An aspartate set between a leucine and a valine marked the site on the target, the SUKH-3 immunity protein, against which an 86-residue minibinder was varied. All structures and binding effects described here were computed rather than measured.

Target sequence: MKFKTEVEELFKKSGWFEGRNVRDIFDKIPRFHEYPDFLKDFLYEYGDLNVETYKYDKNDITAYLDLTILSGKRYNLNEFLDSPRKDFGNNLYTFPLGYYHLDVSLLQCDKEGKVYMVGDFPTLVSDDFKTGIEKILMEDYSDTKEWHPDIKQWKKEEY

Starting binder sequence: SNLTFDEAKERFRELQVEYAEQKPKNKAQRKAGKLMKSVVDKGDFTLIGLEIALHFVLVIQAAGPEDDPLLDEIADVLKAMLEELQ

Modelled complex:
């Protein structure tokens, strides 16, 4: 999978390089084989990295997309694989990929490649996986939808 | 600030109303607004809820090129409440 140049540079700074493969780390994780092939391929190349996105001197904030949550064995996949997501009305199965510190949100994806950021307020970042990862790392939420439980709909919010 | 917890809580309610009158310009501002409103509406001034609210206020301050006295006071009041809970 090939990302936009500025996204690729963020991955390079975190330790990514052409031909990187951490398959051995992920294949040891119980039930990881149940992930869709495109997600496994992504994590084999880009997983087990803590990707710094922004650094602000004011308030000493450094933001990371943490793709070490599975390889670091901080999650038990049974919760996600055995139960559909109901907290934003979809009754679908999602696959955790990472944690985005700036948004206090768990990065999740479904079998179709839809990219969700789920914290206190669930968001649908993109219907396309590659685009979703790029948007998160570039802080581009212009087309992001938020879940509105009162109307049971995903709705694009104006900024 | 030498505000008591109850004084900080009541001031926070006032500041939340003022902040909610502003149109959010980005995701962080929108999340901060929703979180602060939820804390006030539910009356749920918990350690976790206030920590997340302060996190987003600090992110907004850090990302913006402008000083914002409203955000500064919100941050001060959130810090005061958190100090009393810890």
């Amino acid at each position: 999978m090939k990302f936009k140049t500025e996204v690729e540079e963020l991955f390079k700074k975190s330790g990514w390089f052409e031909g990187r493969n951490v398959r051995d780390i992920f294949d040891k994780i119980p039930r990881f084989h149940e992930y869709p092939d495109f997600l496994k391929d992504f994590l084999y190349e880009y997983g087990d990295l803590n990707v710094e996105t922004y650094k602000y001197d004011k308030n000493d904030i450094t933001a990371y997309l943490d793709l070490t949550i599975l390889s670091g064995k901080r999650y038990n996949l049974n919760e996600f694989l055995d139960s559909p997501r109901k907290d934003f009305g979809n009754n679908l199965y999602t696959f955790p990929l990472g944690y985005y510190h700036l948004d206090v949100s768990l990065l999740q994806c479904d079998k179709e490649g839809k990219v969700y950021m789920v914290g206190d307020f669930p968001t649908l970042v993109s219907d396309d996986f590659k685009t979703g990862i790029e948007k998160i790392l570039m802080e581009d939420y212009s087309d992001t939808k938020e879940w509105h439980p009162d109307i049971k709909q995903w709705k694009k919010e104006e900024y | 600030s030498n505000l008591t917890f109850d004084e900080a809580k009541e001031r926070f309610r006032e500041l939340q109303v003022e902040y909610a009158e502003q149109k959010p310009k980005n995701k962080a501002q929108r999340k901060a607004g929703k979180l602060m409103k939820s804390v006030v509406d539910k009356g749920d001034f918990t350690l976790i809820g206030l920590e997340i609210a302060l996190h987003f206020v600090l992110v907004i301050q850090a990302a913006g090129p402008e000083d914002d006295p409203l955000l500064d006071e919100i941050a001060d009041v959130l810090k005061a409440m958190l100090e009393e809970l810890q």

Each mutant was built on the best design so far, the incumbent, and replaced it only if predicted to bind better. Residues belong to the binder unless assigned to the target.

Carrying Lys25Gln and His55Met, the binder was predicted to be far weaker than the starting design and could not be placed reliably. Lys25, in a loop, had only grazed target Tyr159, whereas His55, on helix 3, had hydrogen-bonded to the backbone of target Leu102 and rested against target Val104. Losing the histidine seemed the likelier cause, although the swaps were not separated.

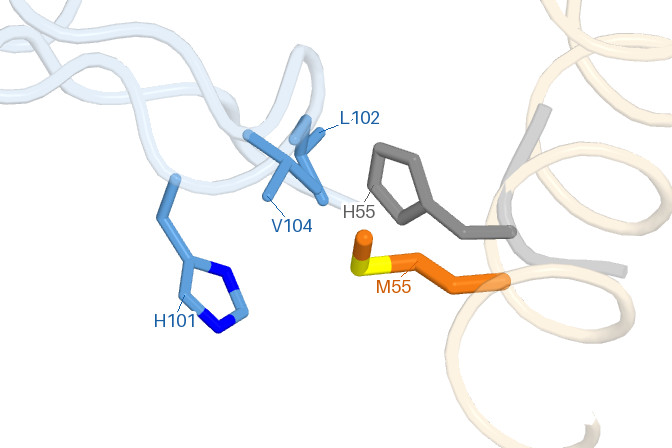
His55Met beside target His101, Leu102 and Val104, with the old side chain gray, the new one orange and target residues blue. Only one of the repeated predictions is pictured each time, with dashes for its possible hydrogen bonds; the text follows the consensus of the predictions, so the two can differ.

The His55Val and Val59Trp mutant, modelled with the target, was seemingly a far weaker binder, with no dependable placement. Val59, also on helix 3, had fitted against target Ile61 and Leu102. Tryptophan may have crowded that patch, and valine could not replace the histidine's hydrogen bond.

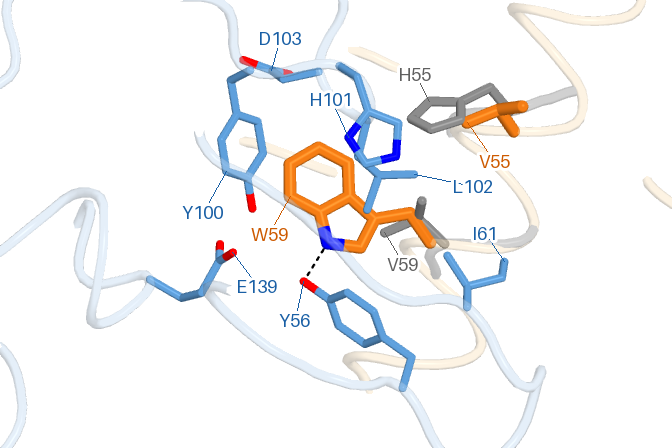
His55Val and Val59Trp near target Tyr56, Ile61, His101 and Leu102.

For the Leu35Tyr mutant, predicted binding improved. Leucine, on helix 2, had scarcely reached target Asp120, while tyrosine lay against both target Asp120 and Phe121. The longer, aromatic side chain probably covered this loop better, and the mutant became the incumbent.

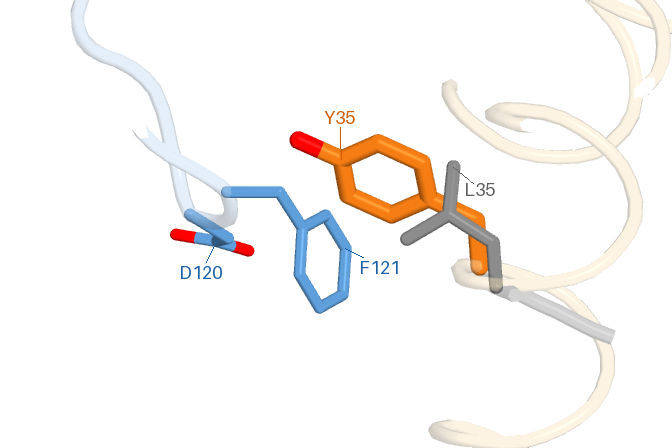
Leu35Tyr beside target Asp120 and Phe121.

Carrying His55Phe, the binder was expected to be weaker than the incumbent. Phenylalanine packed against target His101, Leu102 and Val104 but lost the histidine's hydrogen bonds to the backbone of target His101 and Leu102. A ring without polar atoms apparently did only part of the job.

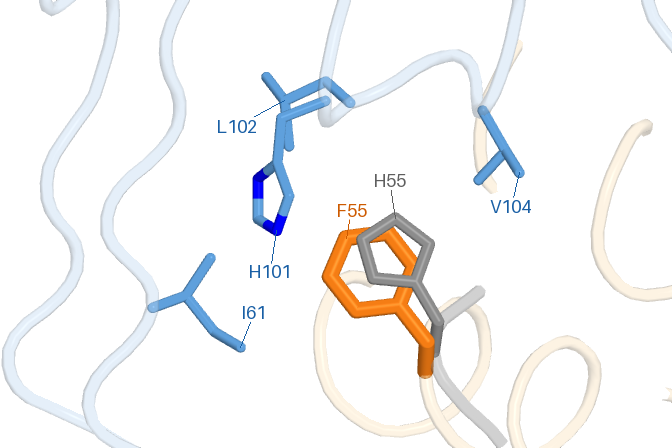
His55Phe among target Ile61, His101, Leu102 and Val104.

The His55Ile mutant, modelled in the complex, appeared far weaker and found no convincing position. A branched aliphatic side chain offered neither the histidine's hydrogen bonds nor its flat ring, which may explain why it fared worse than phenylalanine.

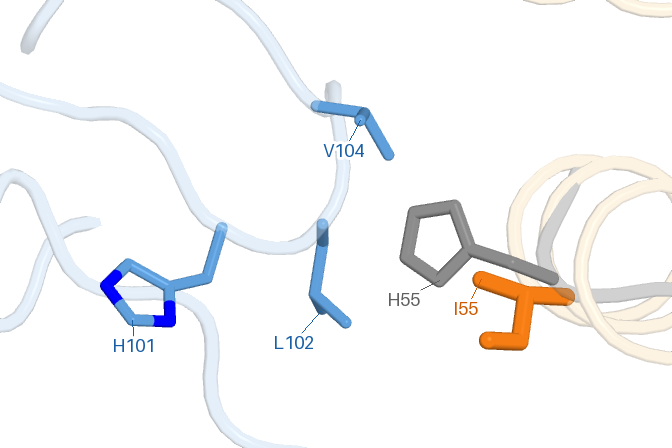
His55Ile beside target His101, Leu102 and Val104.

For the His55Arg mutant, computed binding deteriorated sharply, leaving the arrangement of the complex uncertain. Arginine can donate hydrogen bonds, but its length and charge presumably suited the space by target Leu102 and Val104 poorly.

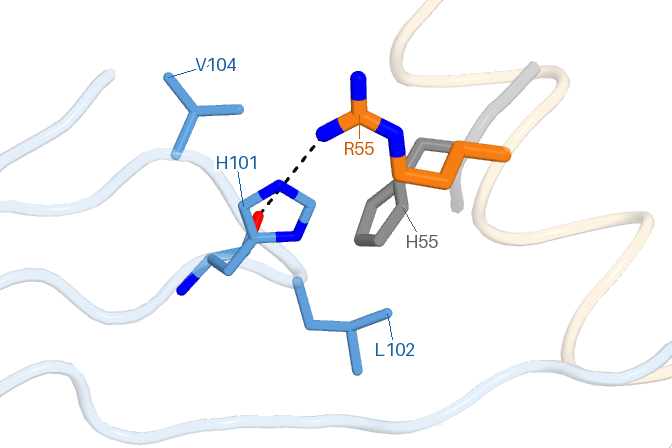
His55Arg with target His101, Leu102 and Val104.

Carrying Gln61Arg and Ala62Ser on helix 3, the binder was predicted to be much weaker. Gln61 had hydrogen-bonded to target Lys58 and Asn59, whereas arginine brought a like charge close to that lysine. Serine kept the alanine's contact with target Tyr56 and bonded to target Asn59, but no longer packed against target Lys58. Repulsion was a plausible cause, though neither swap was tested alone.

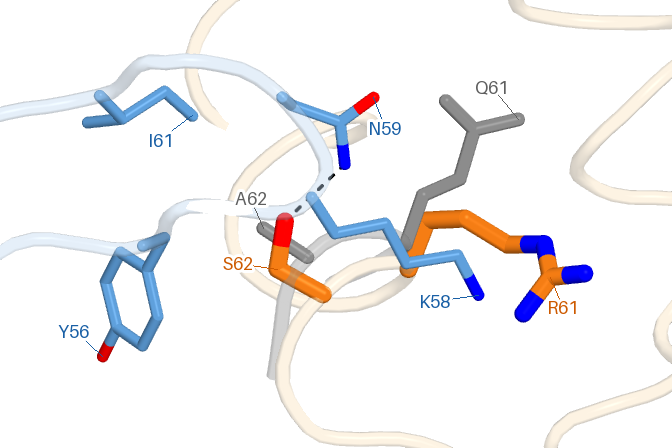
Gln61Arg and Ala62Ser near target Tyr56, Lys58, Asn59 and Ile61.

The Val59Gly mutant, as modelled, seemed a far weaker binder and could not be positioned with confidence. Glycine removed the side chain that had met target Ile61 and Leu102, and may also have loosened helix 3.

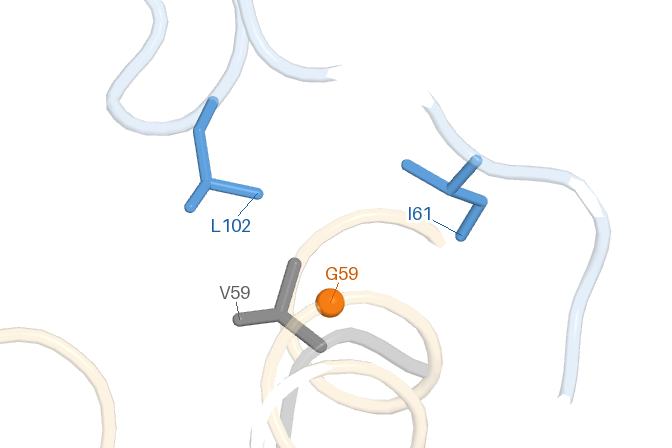
Val59Gly beside target Ile61 and Leu102.

For the Lys27Arg mutant, binding was predicted to improve. Lysine, on helix 2, had formed a salt bridge with target Asp103 and leaned on target Tyr141. Arginine kept both and added a salt bridge to target Glu157, a hydrogen bond to target Thr123 and packing against target Tyr159. Its broad guanidinium group seemingly suited this acidic, aromatic surface, even though Arg30 gave up its own bridge to target Glu157. The swap was carried forward.

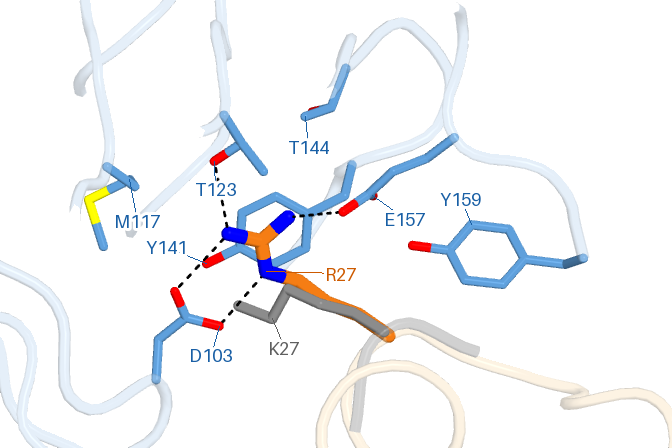
Lys27Arg among target Asp103, Thr123, Tyr141, Glu157 and Tyr159.

Carrying Arg30Tyr on helix 2, the binder was predicted to be about as strong as the incumbent, which stayed in place. A salt bridge with target Glu146 gave way to a hydrogen bond and packing, while contact with target Tyr159 persisted. Pro24 gained contact with that tyrosine and Arg27 lost target Thr123, so gains and losses may have cancelled.

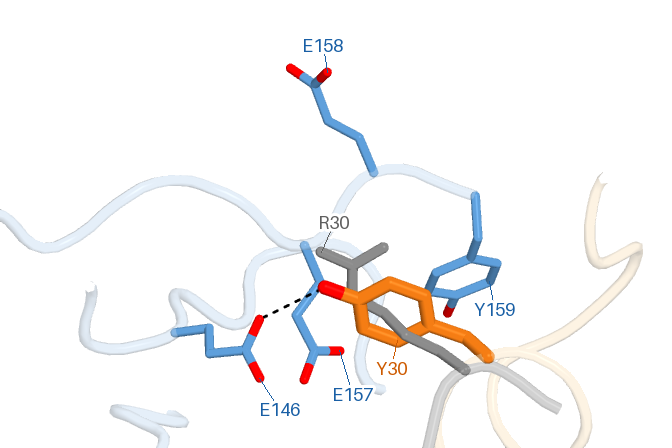
Arg30Tyr near target Glu146, Glu157, Glu158 and Tyr159.

The Leu58Gln mutant, modelled with the target, was seemingly weaker. Both residues at this helix 3 position packed against target Asn59 and bonded to it through their backbone, so the local contacts did not explain the decline. Farther away, Arg27 lost packing with target Thr123, and Lys31 its hydrogen bond to target Ser105.

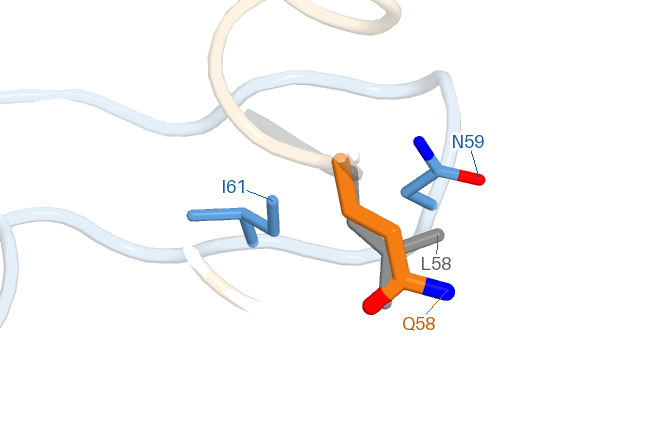
Leu58Gln beside target Asn59 and Ile61.

For the Tyr35Met mutant, predicted binding deteriorated. Methionine still touched target Asp120 and Phe121 but lacked the hydrogen bond that tyrosine made to the target Asp120 backbone in the incumbent. Taken with the earlier leucine, this suggested that hydrophobic bulk alone could not match a hydroxyl-bearing ring.

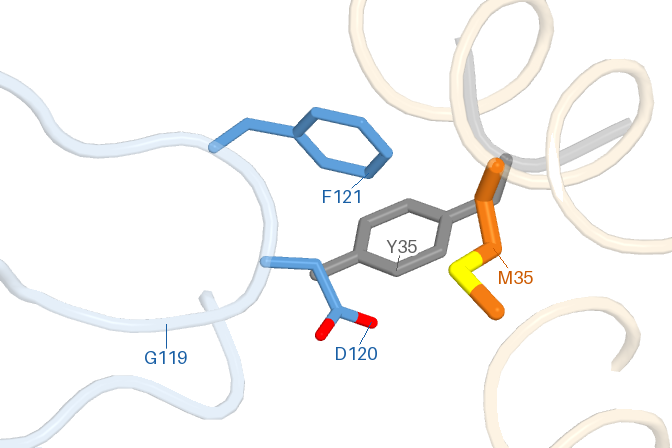
Tyr35Met beside target Gly119, Asp120 and Phe121.

Carrying Asn26Phe, the binder was computed to be far weaker and had no reliable placement. Asn26 had only brushed target Tyr159, so lost contacts hardly accounted for the result. The asparagine may instead have shaped the loop leading into helix 2.

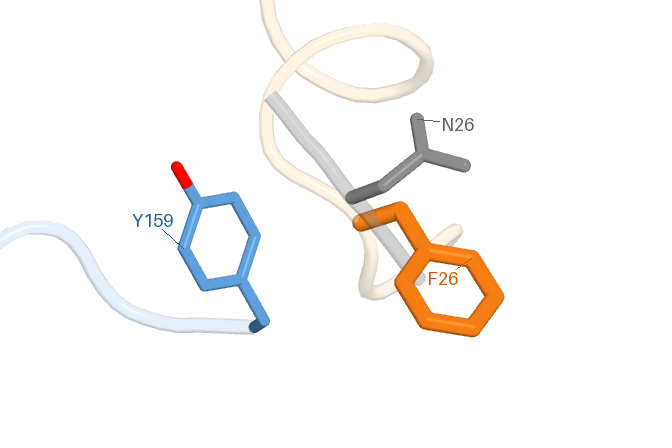
Asn26Phe, laid onto the earlier design's pose, near target Tyr159.

The Lys23Pro mutant, modelled in the complex, seemed no different as a binder and was not kept. The loop lysine had packed against target Tyr159 and bonded to its backbone, while proline made no lasting contact. Those interactions were apparently dispensable.

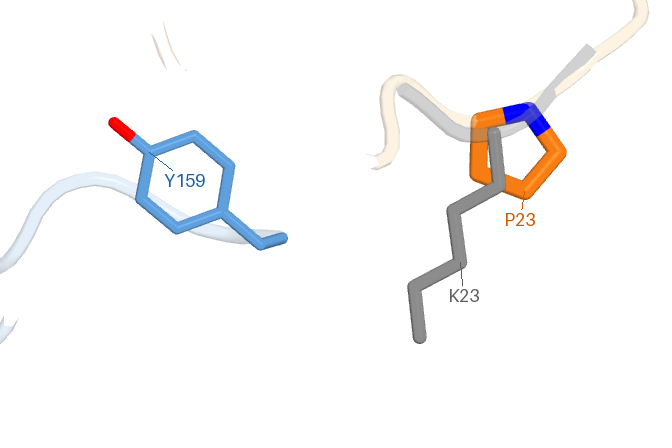
Lys23Pro near target Tyr159.

For the Lys31Ala mutant, predicted binding fell steeply. From helix 2, lysine had formed a salt bridge with target Asp103 and hydrogen bonds to that residue's backbone and to target Ser105. Alanine touched only target Phe121, and Tyr35 and His55 each lost some of their contacts, suggesting that the lysine also helped seat the wider interface.

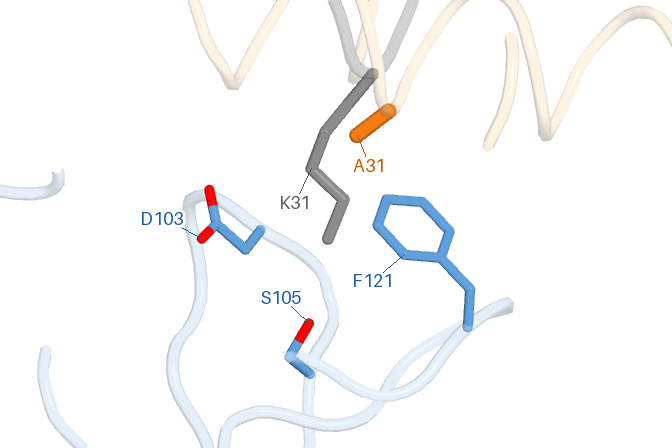
Lys31Ala with target Asp103, Ser105 and Phe121.

Carrying Arg27Asp, the binder was expected to be far weaker than the incumbent. The arginine's packing and its salt bridges to target Asp103 and Glu157 were replaced by a hydrogen bond to target Tyr159, and Lys31 lost contacts too. A short, negative side chain was probably repelled by this acidic patch.

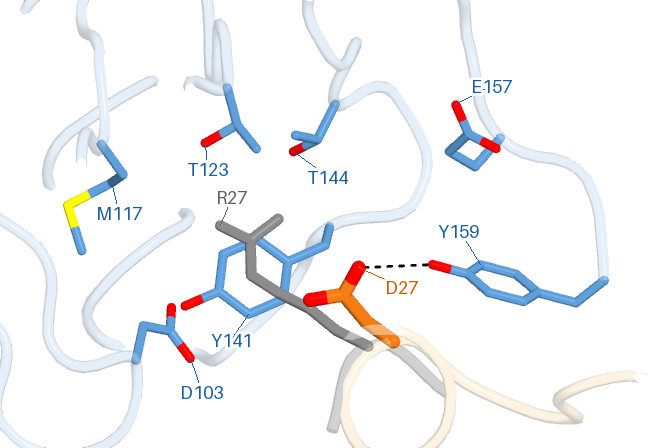
Arg27Asp among target Asp103, Thr123, Tyr141, Glu157 and Tyr159.

The Arg30Tyr and Ile60Ala mutant, modelled with the target, was seemingly a stronger binder, and both swaps were kept. Tyr30 exchanged the salt bridge to target Glu146 for a hydrogen bond and lay against target Glu157 and Tyr159, while Lys34 gained packing with target Glu146. Since Arg30Tyr alone had been neutral, the gain appeared to require Ile60Ala, by itself or in combination. Neither residue at position 60, on helix 3, steadily touched the target, so the effect was presumably indirect.

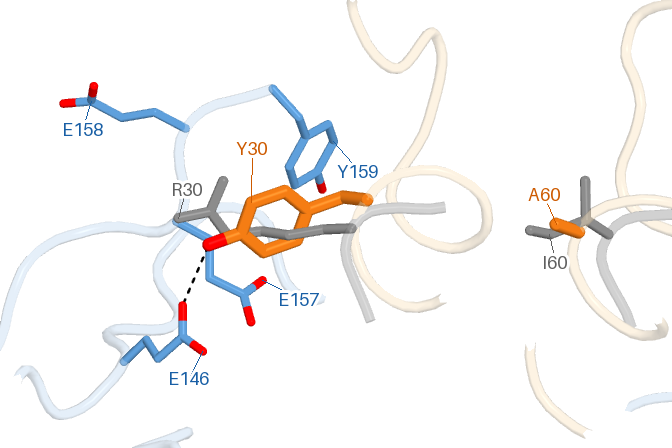
Arg30Tyr and Ile60Ala, shown with target Glu146, Glu157, Glu158 and Tyr159.

The best design thus combined Lys27Arg, Arg30Tyr, Leu35Tyr and Ile60Ala. It was predicted to bind far better than the start, through a confidently modelled interface.

Final binder sequence: SNLTFDEAKERFRELQVEYAEQKPKNRAQYKAGKYMKSVVDKGDFTLIGLEIALHFVLVAQAAGPEDDPLLDEIADVLKAMLEELQ

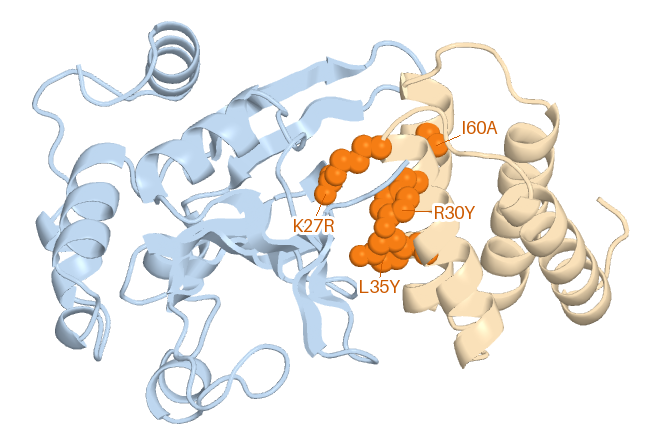
The final complex, with the target pale blue, the binder pale orange and side chains that differ from the start as orange spheres.

Overall, the predictions favored positive charge on helix 2, with arginine at 27 spanning target Asp103 and Glu157 and lysine retained at 31. They preferred tyrosine at 35 against target Asp120 and Phe121, and accepted arginine or tyrosine at 30, the best result pairing tyrosine with alanine at 60. On helix 3 they favored histidine at 55 to bond with the backbone of target Leu102, a compact hydrophobic valine at 59 against target Ile61 and Leu102, and leucine at 58. Glutamine at 61 and alanine at 62, tested only together, suited the target's Tyr56 to Asn59 stretch. The predictions argued against an acid at 27, truncation at 31 or 59, phenylalanine at 26, every replacement tried for His55 and, less certainly, positive charge beside target Lys58.